Mutating an antibody Fv against an Anopheles LIM domain protein

The target is a LIM zinc-binding domain-containing protein from Anopheles: MALLILANTELRICTACGEPIADKYLFDIDGCAWHGSCLRCTVCLTLLERQPSCYFRDRQVYCRTDYVK

The starting Fv, with its heavy chain (HC) and light chain (LC) each numbered sequentially, is: VH: EVQLQQSGAELVKAGASVKLSCPASGLDSLKTQSHWVKQRPEQGLEWIGRIVFITGTKKFDPKFQGKATITADTSSNTAYLQLSSLTSEDTAVYYCARMTQNFKTYWGQGTTLTVSS VL: DIQMTQSSSSFSVSLGDRVTITCKATEDLRKFLAWYQQKPGSAPRLLISGASTLQTGVPSRFSGSGSGKDYTLSITSLQTEDVATYYCQQQGAAPHTFGGGTKLEIK

A model of the two together, with the target as the first chain:
């Protein structure tokens, strides 16, 4: 899954928390928007916004380490 | 075409509970939230709460905490509203609405709940 | 919690009028606001999202504007089918409160 950082030019709702994204930038995974602060590995809860990539499986997001398990 | 076909009208005795359903078609559940809205006869709209399908995350108006439970079944693309300890104040039309991530909102036809003594 | 005040509960209007309905919030909504039309016996219909984005199938005589705490729905050249109750809803923070509604009636 490619993690995209997009300028927030449209009003969008965060996939994780369900609240609007007012940040200057948002994170996009396969057309779904996220707050950077909400982009956390489902297993270890590590913030993924600083990572080069994130992993998506069964409607959940993972860091590299927890994805391969 | 997006369709939300809410469950049928309910007549229920005071003190009981009821569970209303809102199956949706034509819409991917993973990218949406279900909202529930109450409208008493000849009154305005009251937001009850919502659930995010992908995470199950819920928010409620404090007025409905303890009264309302919202759940979702991702596999059937259905949201539910359960109301407990019914009183005459719960007599209303209950709407479900499905909201996309860009704020497009699709409404069900409403379910009329009548609470009898 | 964010409270929403619509400036009037009803307006008596004439066909062809320009009608302006306002909503004021207790907090900055950052344009996360919707406008709905509701006719008796029917579900609300989304007219405007994001304060100003006109929804598909909504006549261009409807428009939305505003920022911060103050938002406006305008109807130019009022038509018979525009007789309804209009609600704003803030969507900036849960609970996503509605305004009290504004009913339009033909004189």
């Amino acid at each position: 899954m490619a993690l995209l950082i997009l300028a927030n030019t449209e009003l969008r709702i965060c996939t994780a928390c369900g609240e609007p994204i007012a940040d200057k930038y948002l994170f996009d995974i396969d057309g779904c928007a996220w707050h950077g602060s909400c982009l956390r590995c489902t297993v270890c809860l590590t913030l993924l916004e600083r990572q080069p990539s994130c992993y998506f499986r069964d409607r959940q997001v993972y860091c590299r380490t927890d994805y391969v398990k | 075409e997006v369709q939300l076909q809410q469950s049928g009208a309910e007549l229920v005795k005071a003190g009981a509970s009821v569970k209303l359903s809102c199956p949706a078609s034509g819409l991917d559940s993973l990218k949406t939230q279900s909202h529930w809205v109450k409208q008493r006869p000849e009154q305005g709209l009251e937001w009850i709460g919502r659930i995010v399908f992908i995470t199950g995350t819920k928010k409620f108006d404090p007025k409905f905490q303890g009264k309302a439970t919202i759940t979702a079944d991702t596999s059937s693309n259905t949201a539910y509203l359960q109301l407990s300890s019914l009183t005459s104040e719960d007599t209303a039309v209950y709407y479900c609405a499905r909201m996309t991530q860009n704020f497009k909102t699709y409404w069900g036809q409403g379910t009329t709940l009548t609470v009898s003594s | 919690d964010i409270q929403m005040t619509q400036s009037s509960s009803s307006f008596s209007v004439s066909l062809g009028d320009r009608v302006t309905i306002t909503c004021k919030a207790t907090e900055d909504l950052r344009k996360f606001l919707a406008w709905y039309q509701q006719k008796p016996g029917s579900a609300p219909r989304l007219l405007i999202s994001g304060a100003s984005t006109l929804q598909t199938g909504v006549p261009s005589r409807f428009s939305g504007s505003g920022s911060g705490k103050d938002y406006t729905l305008s109807i130019t050249s009022l038509q018979t089918e525009d007789v309804a109750t209009y609600y704003c809803q803030q969507q900036g923070a849960a609970p996503h409160t509605f305004g009290g509604g504004t009913k339009l009636e033909i004189k």

All structures and binding outcomes described here are computed predictions rather than measurements.

What does HC T57I, in CDR-H2, do to the starting design? It is predicted to be harmless but no help, so the starting design remains the reference, the best so far against which each variant is judged. Threonine and isoleucine both only graze target A16 and C17, which probably leaves the added hydrophobic surface little to cover.

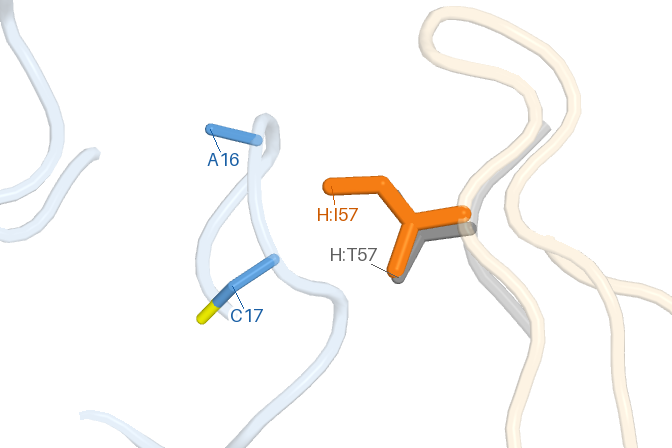
HC T57I beside target A16 and C17, with the old side chain gray, the new one orange and target residues blue. Dashes in these pictures mark polar contacts in a single prediction; some don't hold up in repeat predictions, and the text doesn't count them.

What follows from placing two tryptophans in CDR-H3, HC Q101W and HC F103W? The result is a predicted loss, and both are dropped. HC Q101 makes a backbone-to-backbone hydrogen bond with target I13 and also bonds to target T15 and the backbone of A33, while HC F103 rests on target L11, R12 and I13. The variant cannot be placed reliably on the target. The larger rings may crowd this close fit, but either could be responsible.

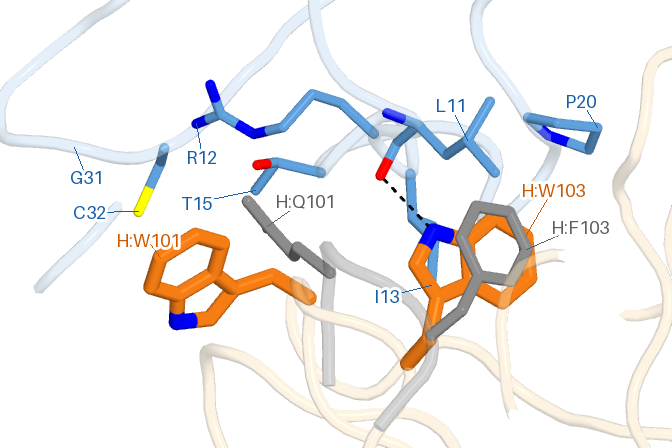
HC Q101W and F103W with target residues including L11, R12, I13 and T15.

How does HC N102R, between those two positions, fare? It is predicted to be helpful and becomes the reference. The asparagine only brushes target L11, whereas the arginine forms a salt bridge with target E10 and lies against target R12, despite their shared positive charge. HC F103 also gains contact with target P20, and LC F32 with target A22. The benefit may come from this broader fit and need not depend on the salt bridge.

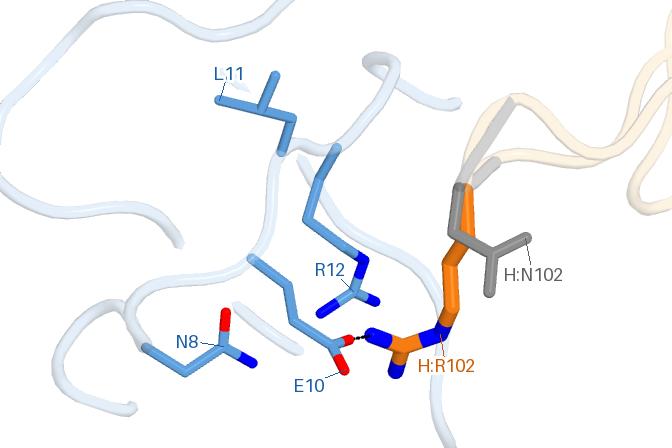
HC N102R with target N8, E10, L11 and R12.

What is the effect of HC T55Y in CDR-H2? The prediction hardly moves, and the threonine stays. It sits against target A16 and hydrogen-bonds to that residue's backbone. Tyrosine gives up the bond but spreads over target T15 and A16, so extra packing may offset the lost polar contact.

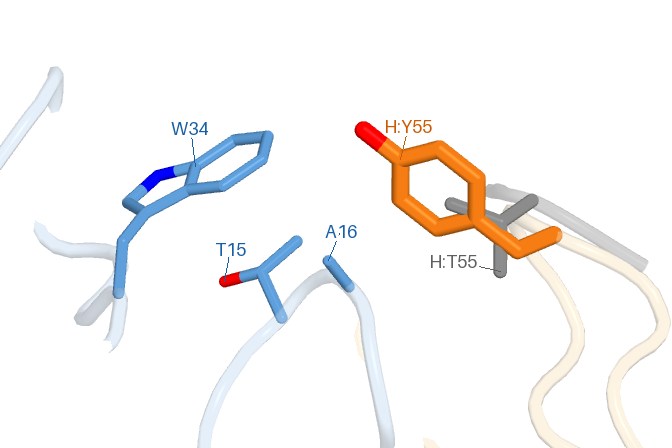
HC T55Y with target T15, A16 and W34.

What if HC T55L is combined with LC F32D in CDR-L1? A large predicted loss follows, and neither is kept. In the reference, HC T55 bonds to the target A16 backbone and LC F32 covers target L11, P20 and A22. The variant has no trustworthy modelled placement. Putting a charged aspartate against that nonpolar patch is the likelier problem, since HC 55 has already tolerated losing its bond, but the mutations are not separated.

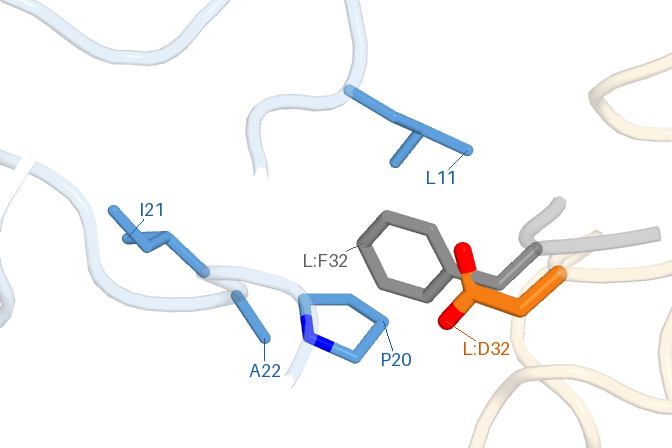
LC F32D with target L11, P20, I21 and A22.

How do HC I54Y in CDR-H2 and HC Q101N in CDR-H3 perform together? They give a predicted gain, and both enter the reference. At HC 54, tyrosine retains the isoleucine's contacts with target T15 and R59 and reaches W34 on a target strand. The shorter HC N101 preserves the backbone pairing with target I13 but loses the bond to target T15. Added aromatic packing is a plausible cause, though this variant alone cannot assign the credit.

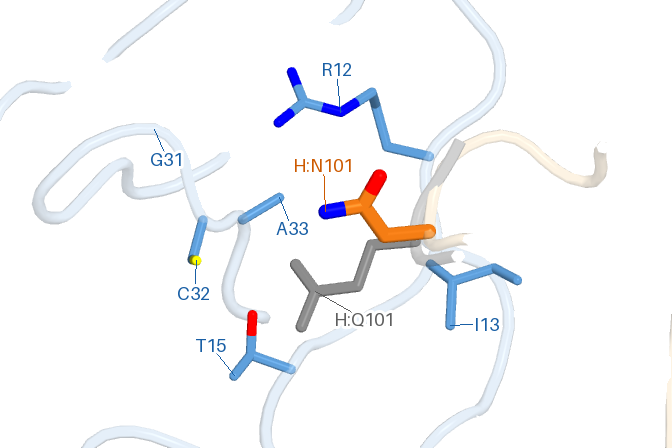
HC Q101N with target residues including I13, T15, C32 and A33.

Where does pairing HC R102S with LC F32Y lead? It is predicted to be harmless, with no gain to carry forward. Serine has no lasting target contact, so the salt bridge to target E10 disappears. The tyrosine still covers target L11 and P20 and hydrogen-bonds to the target I21 backbone, although both it and LC R30 lose touch with target A22. Elsewhere, HC D28 meets target R59 and HC Y54 bonds to target T42. These changes may cancel, or each may matter little.

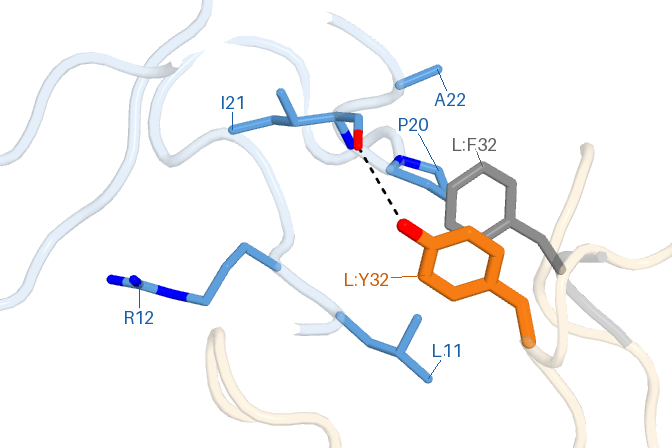
LC F32Y with target L11, R12, P20, I21 and A22.

What does reversing a CDR-H2 charge with HC R50E do? The predicted outcome is neutral, and the arginine stays. It bonds to the target C17 backbone and forms a salt bridge with target E19. Glutamate loses these and sets like charges side by side, while HC Q33 loses its bond to the target G18 backbone. However, HC K59 takes over the arginine's interactions with target C17 and E19, which may explain the tolerance.

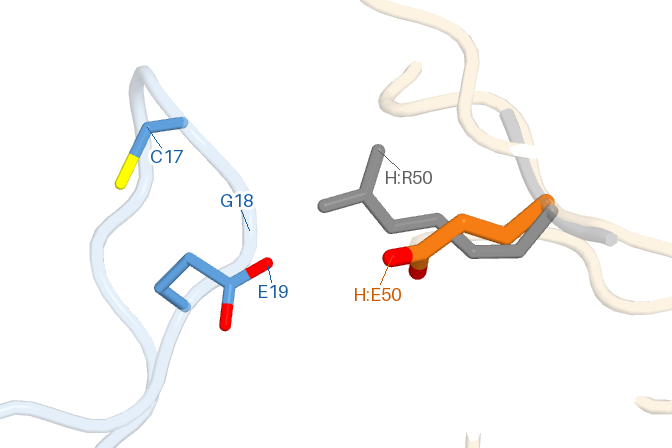
HC R50E with target C17, G18 and E19.

What comes of HC K31I in CDR-H1 together with HC T55V? The pair is predicted to be harmful and is set aside. Isoleucine leans on target C32 just as lysine does. Valine resembles threonine in shape but lacks its hydroxyl, loses the bond to the target A16 backbone and only skims target T15 and A16. HC N101 gains a bond to the target G31 backbone. Losing both bonding and packing at HC 55 may be the cost, though HC K31I could contribute.

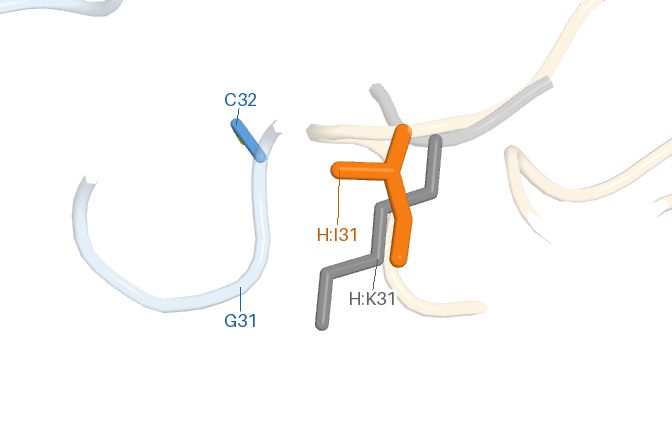
HC K31I with target G31 and C32.

How does the design respond to HC R50K plus LC G50W in CDR-L2? No real change is predicted, so the reference holds. Lysine preserves the salt bridge with target E19 and bonds to the backbone of target G18 instead of C17. Tryptophan settles on target L11, which glycine scarcely reaches. HC T57 also bonds to the target A16 backbone, and HC K59 pairs with target E19. The contacts do not explain why these additions bring no gain.

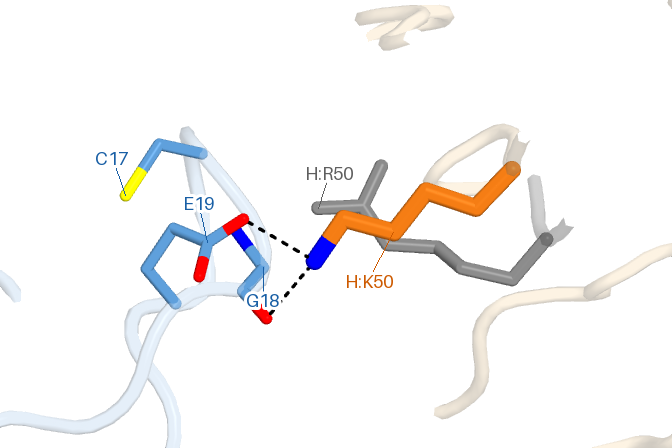
HC R50K with target C17, G18 and E19.

What happens when HC N101Q restores the original glutamine? The reversal is predicted to be harmless, and asparagine remains in the reference. The backbone pairing with target I13 persists, while glutamine adds packing against target T15 and C32 and bonds to T15 and the target A33 backbone. HC Y54 also bonds to the target R59 backbone. Since either amide serves about equally, the earlier predicted gain from HC I54Y with Q101N appears to belong to the tyrosine.

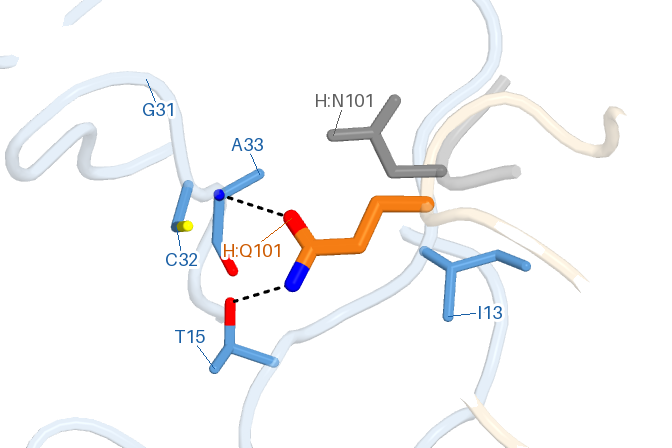
HC N101Q with target I13, T15, G31, C32 and A33.

What do HC T57P and HC R102W do in combination? They are predicted to be very harmful and are discarded. Proline, like threonine, hardly meets target A16 and C17. Tryptophan lies against target E10 and R12 without a salt bridge. HC F103 loses target P20, although HC R50 gains packing with target G18 and HC N101 with target I13. Proline may strain CDR-H2, or the bulky ring may disturb CDR-H3, but the contacts do not settle the cause.

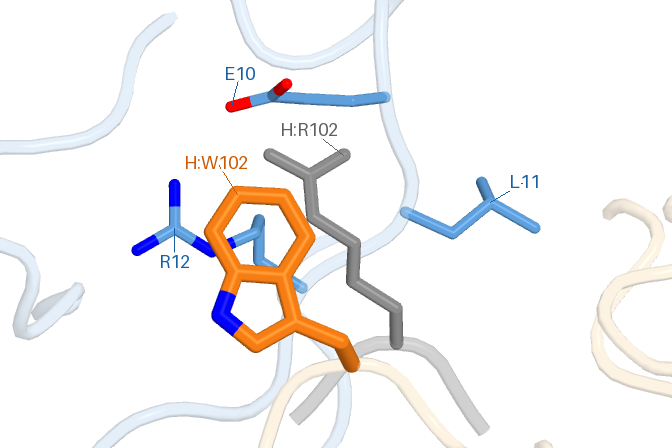
HC R102W with target E10, L11 and R12.

How do the neighbouring mutations HC R102Q and HC F103I turn out? The variant is predicted to be level with the reference and is not adopted. Glutamine loses the salt bridge and only grazes target L11, R12 and G31. Isoleucine holds target L11 and I13 but releases R12 and P20, and LC F32 picks up contact with target I13 as HC M99 loses it. This suggests that a nonpolar side chain can serve at HC 103 without being aromatic.

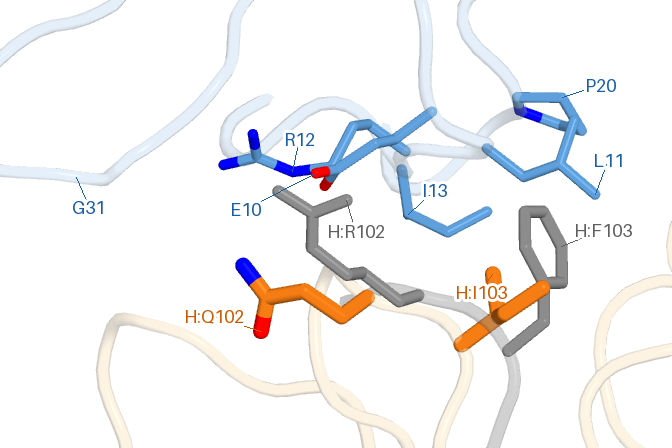
HC R102Q and F103I with target residues including E10, L11, R12 and I13.

What does HC Y54N do on its own? It brings a predicted loss, so tyrosine is retained. The ring rests against target T15, W34 and R59, whereas asparagine offers only a hydrogen bond to the R59 backbone. A small polar group apparently cannot replace that broad packing surface.

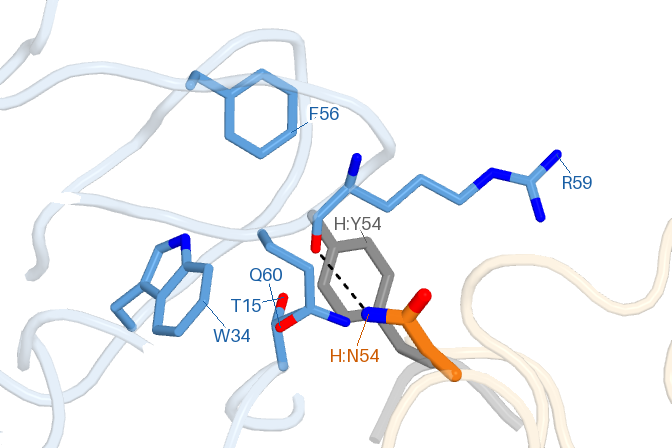
HC Y54N with target T15, W34, F56, R59 and Q60.

What about HC R102T alone? It is predicted to be harmless, leaving the reference unchanged. Threonine gives up the salt bridge with target E10 and the packing against target R12, making only glancing contact with target L11 and R12. The salt bridge therefore seems dispensable in this background, and the contacts do not fully explain arginine's earlier advantage over asparagine.

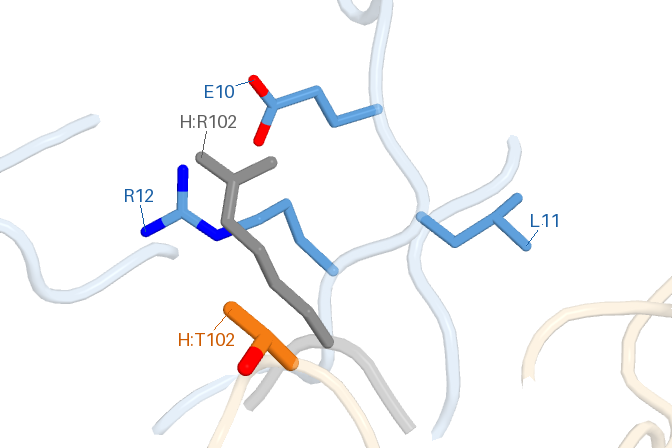
HC R102T with target E10, L11 and R12.

What results from HC L30M in CDR-H1 with HC K59E in CDR-H2? Neither gain nor loss is predicted, and neither mutation is kept. Methionine maintains leucine's contact with target R59 and extends to Q60. The lysine is only marginally in touch with target E19, and glutamate has no persistent contact, which may be why the charge reversal is tolerated. HC D28 gains packing with target R59, and HC R50 both touches target G18 and bonds to its backbone.

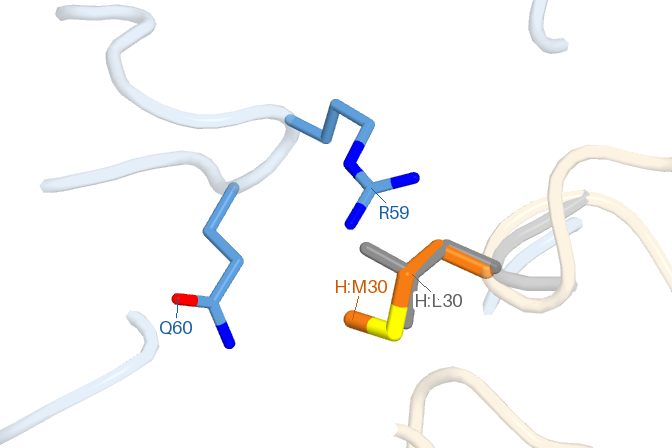
HC L30M with target R59 and Q60, the old binder superimposed on the new pose.

How does an aspartate fare in HC Y54D? The predicted loss is large, and tyrosine again stays. Its packing against target T15, W34 and R59 dwindles to a faint touch of R59, with no salt bridge despite the opposite charges. HC T55 also loses its hold on target A16, and HC M99 on target I13. Aspartate probably does more damage than asparagine because a charge is costly to remove from water at a site suited to a ring.

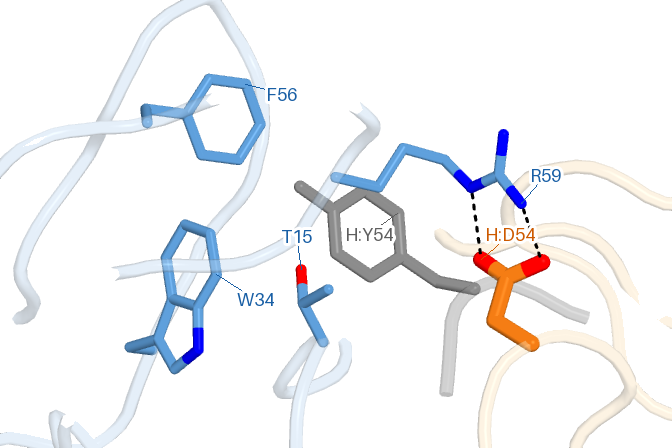
HC Y54D with target T15, W34, F56 and R59.

What is the outcome of HC T55S with LC Q91L in CDR-L3? The pair is predicted to be helpful and becomes the reference. Serine keeps threonine's packing and backbone bond at target A16, and leucine, like glutamine, only brushes target P20. HC Y54 gains a hydrogen bond to target Q60. The smaller serine may let CDR-H2 settle, or leucine may better suit the nonpolar proline, but neither mutation can be credited separately.

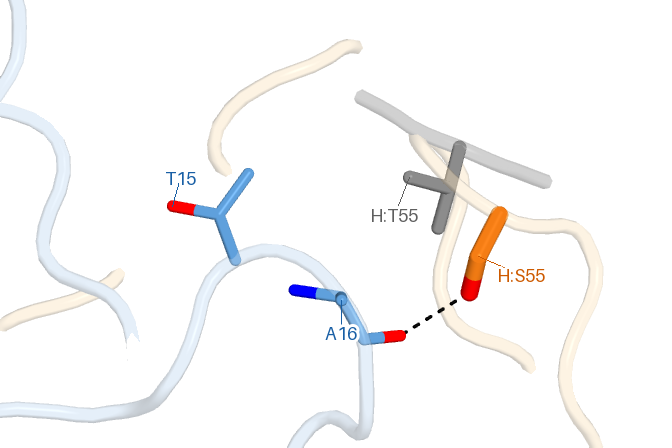
HC T55S with target T15 and A16.

The best design overall carries HC I54Y, T55S, Q101N and N102R with LC Q91L: VH: EVQLQQSGAELVKAGASVKLSCPASGLDSLKTQSHWVKQRPEQGLEWIGRIVFYSGTKKFDPKFQGKATITADTSSNTAYLQLSSLTSEDTAVYYCARMTNRFKTYWGQGTTLTVSS VL: DIQMTQSSSSFSVSLGDRVTITCKATEDLRKFLAWYQQKPGSAPRLLISGASTLQTGVPSRFSGSGSGKDYTLSITSLQTEDVATYYCQQLGAAPHTFGGGTKLEIK

It shows a large predicted gain over the start, with moderate confidence in its modelled interface.

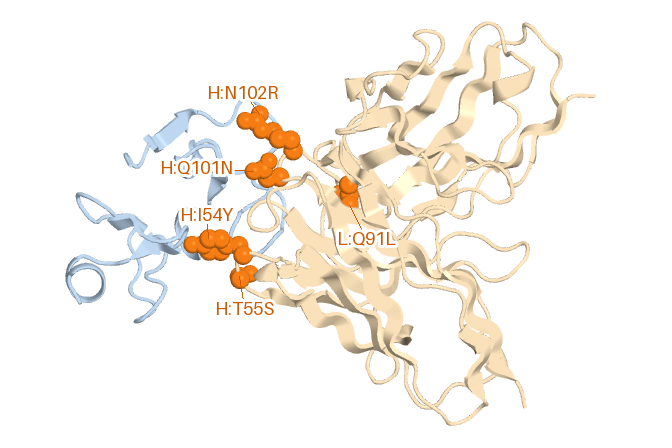
The whole final complex, with the target pale blue, the binder pale orange and side chains that differ from the start as orange spheres.

Against this target, the predictions most clearly favor a large aromatic side chain at HC 54. In the final model, tyrosine there lies against target T15, W34 and Q60 and hydrogen-bonds to Q60 and the V61 backbone. They also favor nonpolar cover for target L11, I13 and P20, with phenylalanine or isoleucine at HC 103 and phenylalanine or tyrosine at LC 32. Either asparagine or glutamine at HC 101 supports the backbone pairing with target I13, and a small hydroxyl residue at HC 55 suits target A16, though tyrosine is tolerated. Serine there is favored together with leucine at LC 91. The salt bridges from HC R50 and R102 to target E19 and E10, respectively, appear replaceable.

The predictions disfavor asparagine and especially aspartate at HC 54. With less certainty, because the mutations come in pairs, they also argue against tryptophans at HC 101 to 103, aspartate at LC 32, proline at HC 57, and valine or leucine at HC 55.